# Reading a minibinder interface, swap by swap

The target is an HTH arsR-type domain-containing protein from Bacillales.

Target sequence: MRSHYETEMAKAAKALSDPIRMKILTMIKMGRQPDYQSPVCTFEPAAVCPADLQLKLGDVSPSKLSYHLKELKDEGYIKECREGKRHYYSLQPERLKQFTKDLSWLYE

Starting minibinder: MIQEYINSLDMLEQMVVRDAFLSKAARERFIDENGYEPSANDLGEALLADAEWESEREDLREIVEPFLEFMAENGLTSEDLQQ

Folding the sequences together gives this model.
Amino acid sequence: MRSHYETEMAKAAKALSDPIRMKILTMIKMGRQPDYQSPVCTFEPAAVCPADLQLKLGDVSPSKLSYHLKELKDEGYIKECREGKRHYYSLQPERLKQFTKDLSWLYE
Amino acid sequence: MIQEYINSLDMLEQMVVRDAFLSKAARERFIDENGYEPSANDLGEALLADAEWESEREDLREIVEPFLEFMAENGLTSEDLQQ
């Protein structure tokens, strides 16, 4: 039990331990903005397309952005919706709530 | 033919391939760093070398290797990337 906790908490924390990934999370939490140019996702209109993220981030290449999105998705912090060939991302706040709850074990 | 291949990919994959192989900036950066015109293989290797983590590099191989195989199978070269 404890070895699973340590491993899983380390993975969960590592996904959040990058300033670029935290900025991506912030942008996804804020959702689609009026100046975004990609088509609106039919199923989740607030969902954010990677092309708009890249433009706002500036110096992050598509390959680096793809990696960061995968890291956040694999740990469940964001979810992906596909519409045609486009990827759309929205926040999964329940995962962050669970991480906070699990982390609190250390000080309770 | 190249555009049709790229257009068949998911949009993230398209963004990666266009940035690594079709971008004037990627080609100019390679020439600046190495002193010669890159082949398609050279551009793919430069992208993989830029990866910081092995898991990142493995994910990129899944995009890069099929694209390079497509080019080789169709007799395409770096000159075709500039068209």
């Amino acid at each position: 039990m404890r070895s699973h906790y340590e491993t899983e908490m380390a993975k969960a924390a590592k996904a959040l331990s990058d300033p670029i990934r935290m900025k991506i999370l912030t942008m996804i939490k804020m959702g689609r903005q009026p100046d975004y140019q990609s088509p609106v996702c039919t199923f989740e209109p607030a969902a954010v397309c990677p092309a708009d993220l890249q433009l706002k981030l500036g110096d992050v290449s598509p390959s680096k952005l793809s990696y960061h999105l995968k890291e956040l998705k694999d740990e469940g912090y964001i979810k992906e919706c596909r519409e045609g060939k486009r990827h759309y991302y929205s926040l999964q706040p329940e995962r962050l709530k669970q991480f906070t709850k699990d982390l609190s074990w250390l000080y309770e | 033919m190249i555009q049709e291949y790229i257009n068949s990919l998911d949009m993230l994959e398209q963004m990666v391939v266009r940035d690594a192989f079709l971008s004037k900036a990627a080609r100019e950066r390679f020439i600046d760093e190495n002193g010669y015109e890159p082949s398609a293989n050279d551009l793919g290797e430069a992208l993989l070398a830029d990866a910081e983590w092995e898991s990142e590099r493995e994910d990129l191989r899944e995009i890069v290797e099929p694209f390079l195989e497509f080019m080789a199978e169709n007799g395409l070269t770096s000159e075709d990337l500039q068209q």

All structures here are computed rather than measured, as is every verdict on whether a swap strengthens binding, weakens it or leaves it alone.

## D19E

What happens when Asp19, in the binder's second helix, becomes glutamate? Predicted binding is greatly reduced. Asp19 rests against target Pro62, whereas the Glu19 design cannot be placed reliably on the target. The swap keeps the charge and adds just one methylene, which suggests that reach matters here. The starting design remains the template, the best design so far and the basis for the next swap.

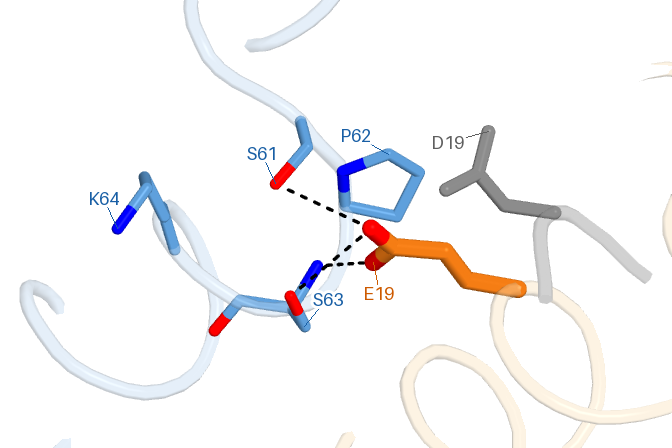
The D19E swap, with the old side chain in gray, the new one in orange, and target Ser61, Pro62, Ser63 and Lys64 in blue. Each close-up shows one of several predicted models, with close polar atoms joined by dashes; the text follows the consensus of the predictions, so the two can differ.

## A51G

How does the binder respond to glycine in place of Ala51, a loop residue? The result is a predicted loss. Ala51 only grazes target Lys64, yet without its methyl group the binding arrangement becomes uncertain. So faint a contact explains little; glycine may instead make the loop too flexible. The template keeps its alanine.

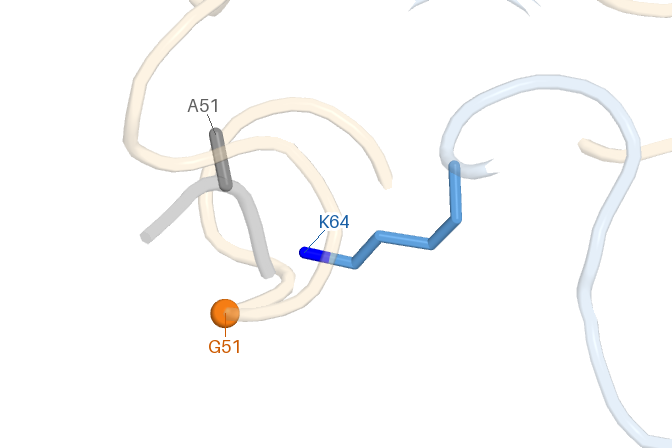
A51G beside target Lys64, with the variant laid onto the template's pose.

## L60H

What does histidine do in place of Leu60, in the binder's fifth helix? It brings a large predicted gain. Leucine simply leans on target Ser63, while histidine keeps that contact and adds a hydrogen bond to the serine's backbone. A ring that can both pack and hydrogen bond probably suits this polar spot better than a hydrocarbon does.

Contacts also shift elsewhere and may contribute. Binder Met11 now lies against target His87, and binder Leu12 meets target Leu69 and hydrogen bonds through its own backbone to target Ser66. In exchange, binder Asp10 loses its salt bridge to target Arg82 and its contact with His87, and Met11 loses its backbone hydrogen bond to target Lys85. The L60H design becomes the template.

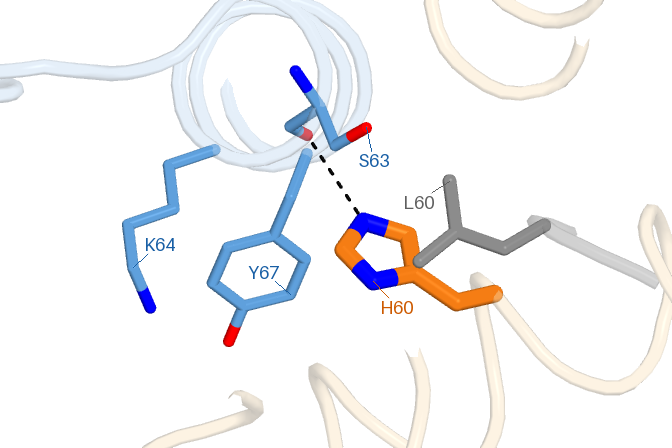
L60H with target Ser63, Lys64 and Tyr67.

## L47E

Where does swapping Leu47, in the binder's fourth helix, for glutamate lead? To a large predicted loss. Leu47 hardly reaches target Ser63, but the glutamate design has no dependable placement. The leucine may mainly support the binder's own fold, a job that a charged group would do poorly.

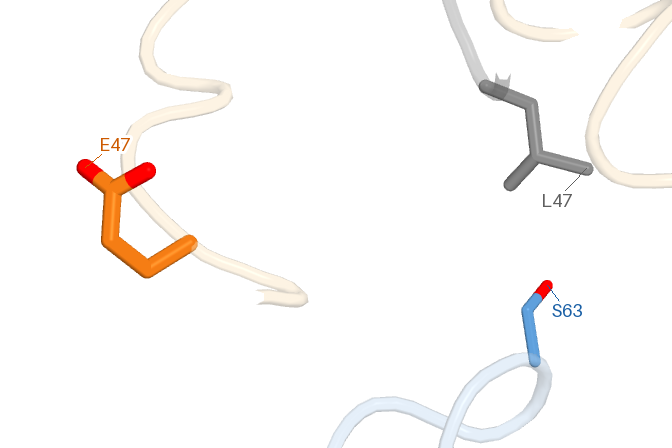
L47E near target Ser63, with the variant superimposed on the template's pose.

## L12I

How does the design fare when Leu12, in the binder's second helix, becomes its isomer isoleucine? Predicted binding falls sharply. Besides its backbone hydrogen bond, Leu12 nestles among target Ser66, Leu69, Lys70 and Tyr89. With isoleucine, no convincing complex emerges. The two side chains are similarly greasy, but isoleucine branches nearer the backbone, so this patch appears to select for shape.

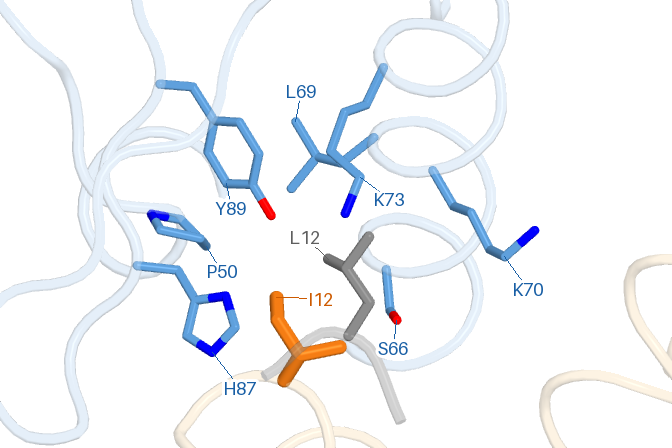
L12I among target Pro50, Ser66, Leu69, Lys70, Lys73, His87 and Tyr89.

## D19H

What if binder Asp19 becomes histidine? The predicted loss is large. In the current template, Asp19 touches target Pro62 and Ser63 and hydrogen bonds to the serine's side chain and backbone. A short carboxylate is well suited to accepting such bonds near the start of a target helix. The bulkier, mostly neutral histidine probably cannot copy that geometry, and the binder's position becomes unclear.

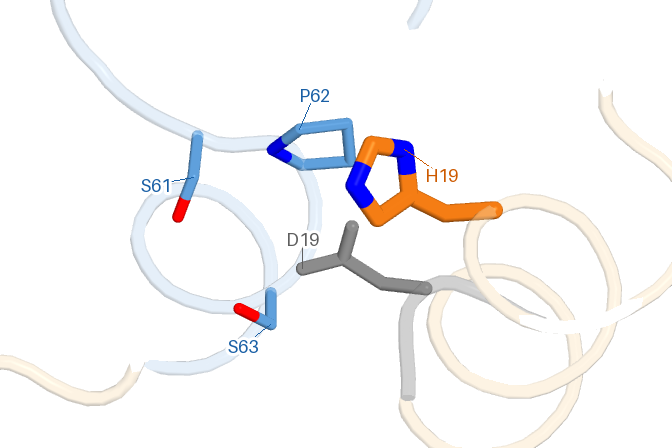
D19H next to target Ser61, Pro62 and Ser63.

## L12E

What comes of putting glutamate at binder position 12 instead of leucine? Predicted binding is much reduced, and the design finds no reliable seat. Target Lys70 might look like a partner for an acid, but Leu12 also covers target Leu69 and Tyr89. Glutamate likely loses the close nonpolar fit and pays a penalty for burying its charge.

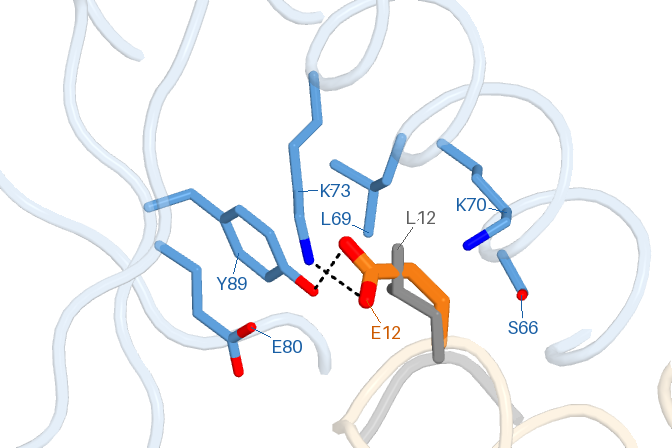
L12E with target Ser66, Leu69, Lys70, Lys73, Glu80 and Tyr89.

## E56L

What is the effect of trading Glu56, in the binder's fifth helix, for leucine? A large predicted loss follows. Glu56 forms a salt bridge with target Lys64 and lies against target Tyr67. Leucine could in principle pack against the tyrosine, but it cannot pair with the lysine, which may be why its design lacks a well-defined complex.

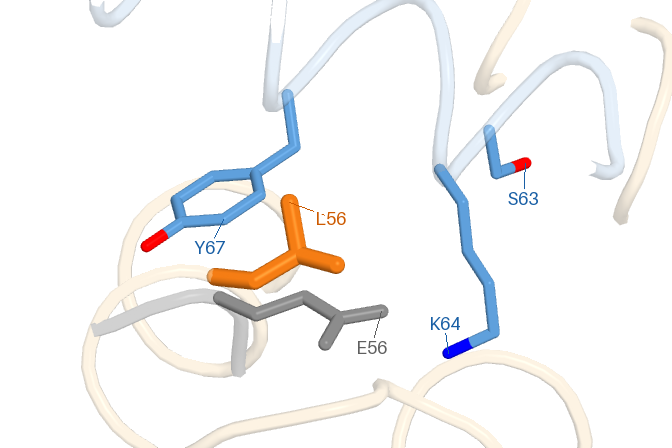
E56L, overlaid on the template's pose, with target Ser63, Lys64 and Tyr67.

## M15W

How does tryptophan compare with Met15 in the binder's second helix? It reduces predicted binding severely. Methionine's flexible chain fits among target Pro50, Pro62, Leu65 and Ser66, a largely nonpolar patch. The tryptophan design has no trustworthy placement, plausibly because a broad, rigid ring cannot follow the same contours.

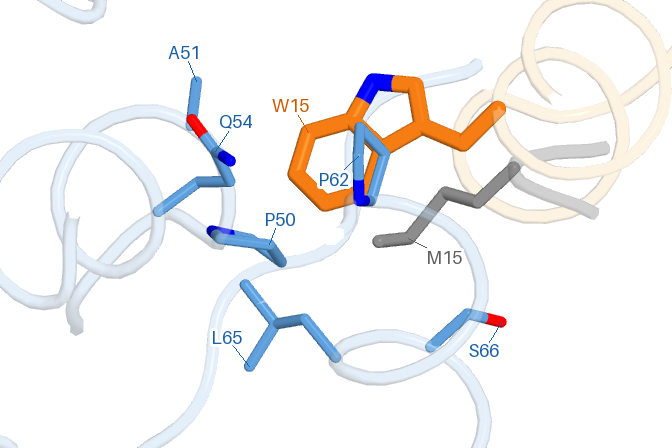
M15W amid target Pro50, Ala51, Gln54, Pro62, Leu65 and Ser66.

## M15V

And what does the smaller valine do in place of binder Met15? This too gives a large predicted loss, with the complex left uncertain. Valine is probably too short to span the patch from target Pro50 to Ser66, and it is less comfortable in a helix. Taken with tryptophan, it suggests that the site needs methionine's slender reach as well as its nonpolar character.

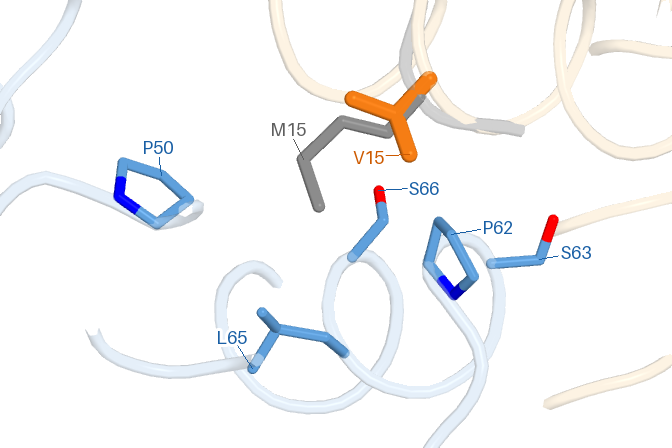
M15V with target Pro50, Pro62, Ser63, Leu65 and Ser66.

## A51Q

What follows when binder Ala51 grows into glutamine? Predicted binding drops steeply. Alanine's glancing contact with target Lys64 gives way to a design that cannot be positioned with confidence. Since glycine is also unfavorable, the loop may need a residue that is small without being floppy, though the contacts alone do not establish this.

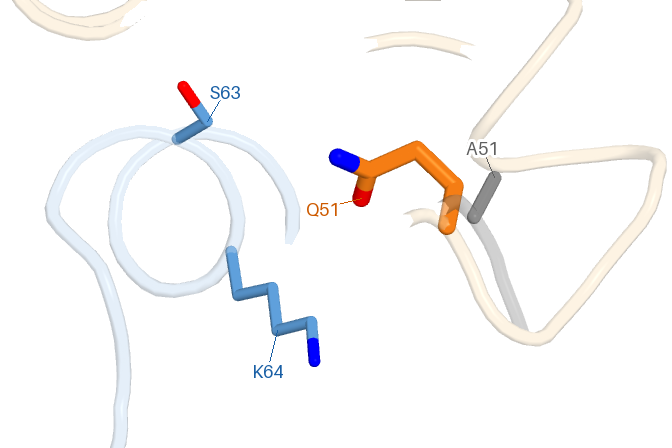
A51Q alongside target Ser63 and Lys64.

## D32E

What does lengthening Asp32 to glutamate do in the binder's third helix? Predicted binding is essentially unchanged. Neither residue makes lasting contact with the target, so the extra methylene presumably has nothing to disturb. The same substitution is costly at binder position 19, so how conservative a swap is depends on where it sits. The template retains Asp32.

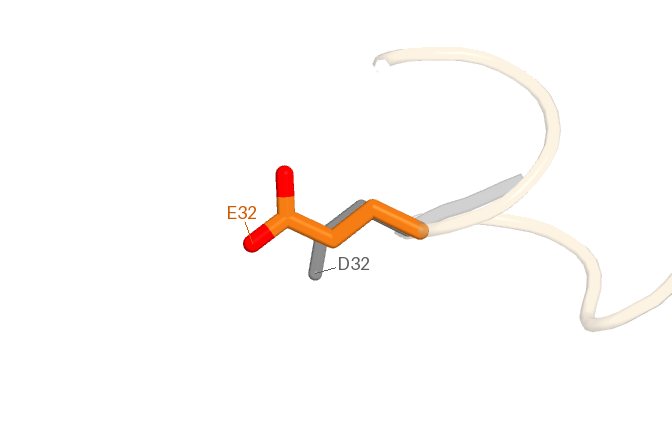
D32E, with no target residue close enough to be drawn.

## L47A

How does trimming binder Leu47 to alanine turn out? It produces a large predicted loss. Leucine only brushes target Ser63, so direct contact does not explain why the alanine design has no settled placement. Alanine adds no charge and favors helices, which points to missing nonpolar bulk, perhaps within the binder itself, as the problem it shares with glutamate.

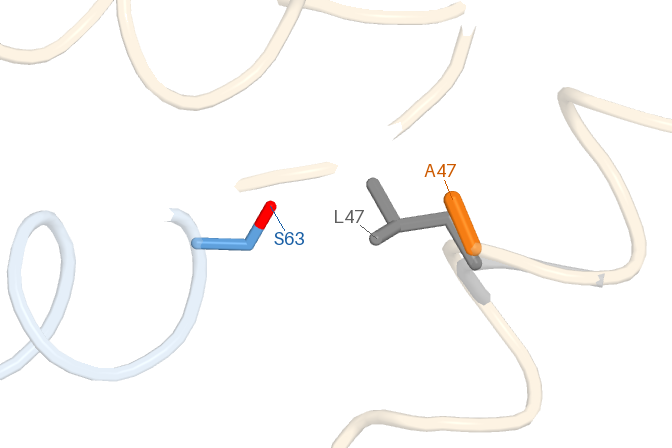
L47A and target Ser63, with the variant placed on the template's pose.

## D50L

What happens with leucine in place of Asp50, in the binder's fourth helix? Predicted binding is heavily reduced. Asp50 holds target Lys64 through a salt bridge and a hydrogen bond from its own backbone. Leucine has the same backbone atoms but no charge, and its design yields no credible complex. As at binder position 56, the likely lesson is that this lysine favors acidic neighbors.

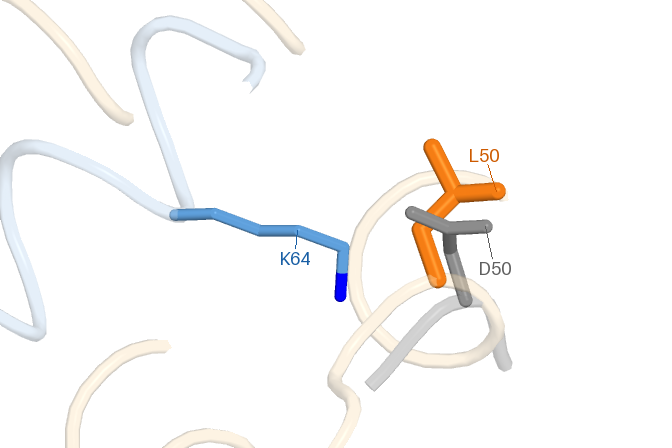
D50L by target Lys64, with the variant superimposed on the template's pose.

## D59W

What results from swapping Asp59, in the binder's fifth helix, for tryptophan? Predicted binding is improved. Asp59 touches target Tyr67 and Lys70 and forms a salt bridge with the lysine. Tryptophan gives up the salt bridge but still lies against both residues and extends to target Ser66. Its broad ring probably covers the tyrosine and the lysine's hydrocarbon stem well enough to outweigh the lost charge pair.

Elsewhere, binder Met11 gains contact with target Arg82, and binder Asp10 forms a salt bridge with target Lys73 while also approaching the like-charged target Glu80. This design, carrying L60H and D59W, becomes the template.

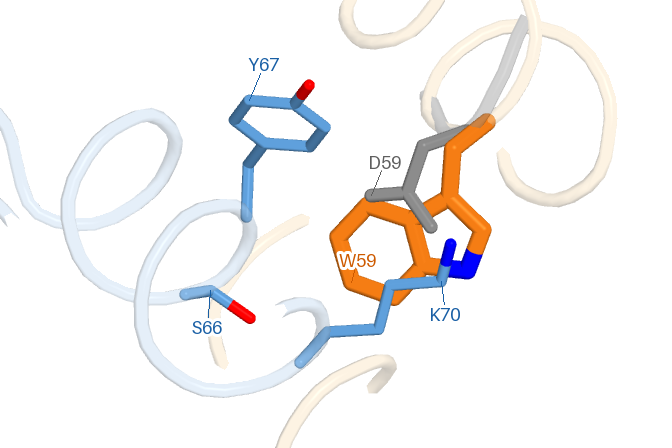
D59W with target Ser66, Tyr67 and Lys70.

## D10P

How does proline serve in place of Asp10, in the loop before the binder's second helix? Predicted binding stays about level. Proline makes no persistent target contact, so both the attraction to target Lys73 and the repulsion from target Glu80 disappear. These effects may roughly cancel, or both may be weak. The swap is not carried forward.

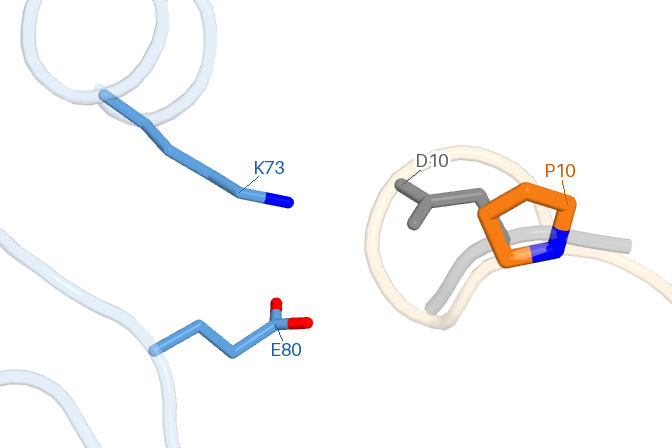
D10P near target Lys73 and Glu80.

## D19L

What does leucine do in place of binder Asp19? It causes a large predicted loss. Leucine branches much as aspartate does, but its side chain cannot make the hydrogen bonds to target Ser63, and the binder is left without a reliable position. With the glutamate and histidine results, this suggests a need for both short reach and the ability to accept hydrogen bonds.

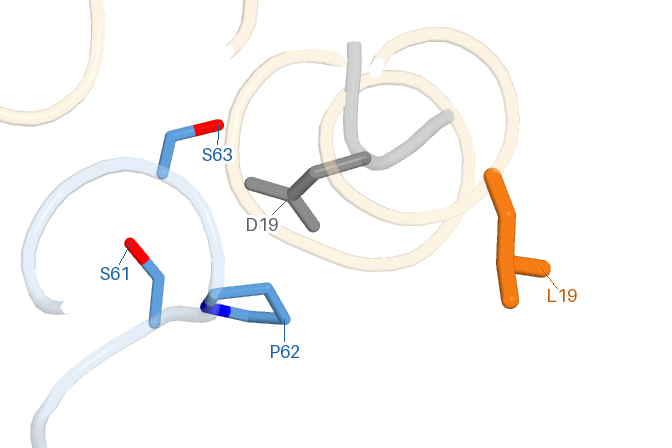
D19L, laid onto the template's pose, with target Ser61, Pro62 and Ser63.

## A51W

What happens when binder Ala51 becomes tryptophan? Predicted binding is greatly reduced. Where alanine scarcely meets target Lys64, tryptophan presses against both that lysine and target Ser63. However, Lys64 loses its hydrogen bond to the backbone of binder Asp50 and its salt bridge to binder Glu56, and binder Ser55 loses its hydrogen bond to target Tyr67. The ring seems to gain its packing by displacing more valuable polar contacts, and the template keeps Ala51.

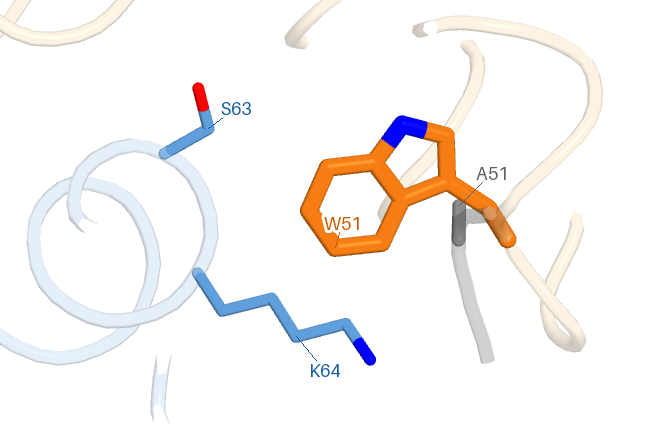
A51W beside target Ser63 and Lys64.

## The design with L60H and D59W

The best design overall carries L60H and D59W. Its predicted binding is greatly improved over the start, and its interface is modelled with confidence.

Final sequence: MIQEYINSLDMLEQMVVRDAFLSKAARERFIDENGYEPSANDLGEALLADAEWESEREWHREIVEPFLEFMAENGLTSEDLQQ

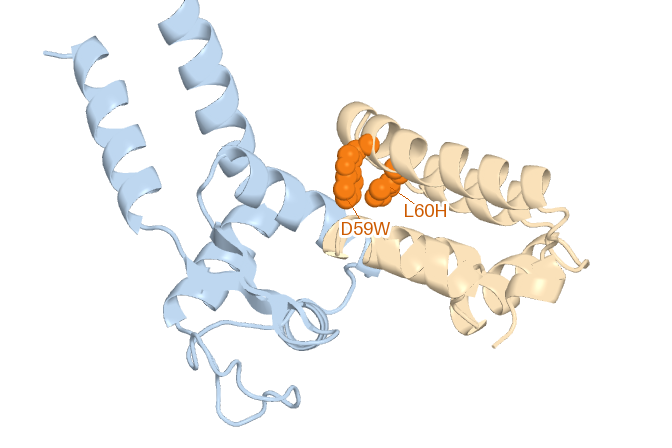
The whole final complex, with the target in pale blue, the binder in pale orange, and the side chains changed by L60H and D59W as orange spheres.

## What this target wants from a binder

The predictions favor a binder that grips the target helix running through Pro62 to Lys70 with closely fitted side chains. On the binder's second helix, that means leucine at position 12 against target Ser66, Leu69 and Lys70, a slender methionine at 15 against target Pro50, Pro62 and Leu65, and a short aspartate at 19 to hydrogen bond with target Ser63.

From the binder's fourth and fifth helices, they favor the acids Asp50 and Glu56 around target Lys64, a histidine at 60 that reaches the backbone of target Ser63, and a broad aromatic ring at 59 over target Ser66, Tyr67 and Lys70. Binder Leu47 and Ala51 are best kept despite their faint contacts, while positions 10 and 32 each tolerate the one swap tried.

The changes to avoid, by these predictions, are reshaping the side chains at binder positions 12, 15 and 19, replacing the acids at 50 and 56 with nonpolar residues, shrinking or charging position 47, and putting glycine or a larger residue at 51. Added bulk looks useful where it extends existing packing, as at 59, and costly where it disrupts the polar network around target Lys64.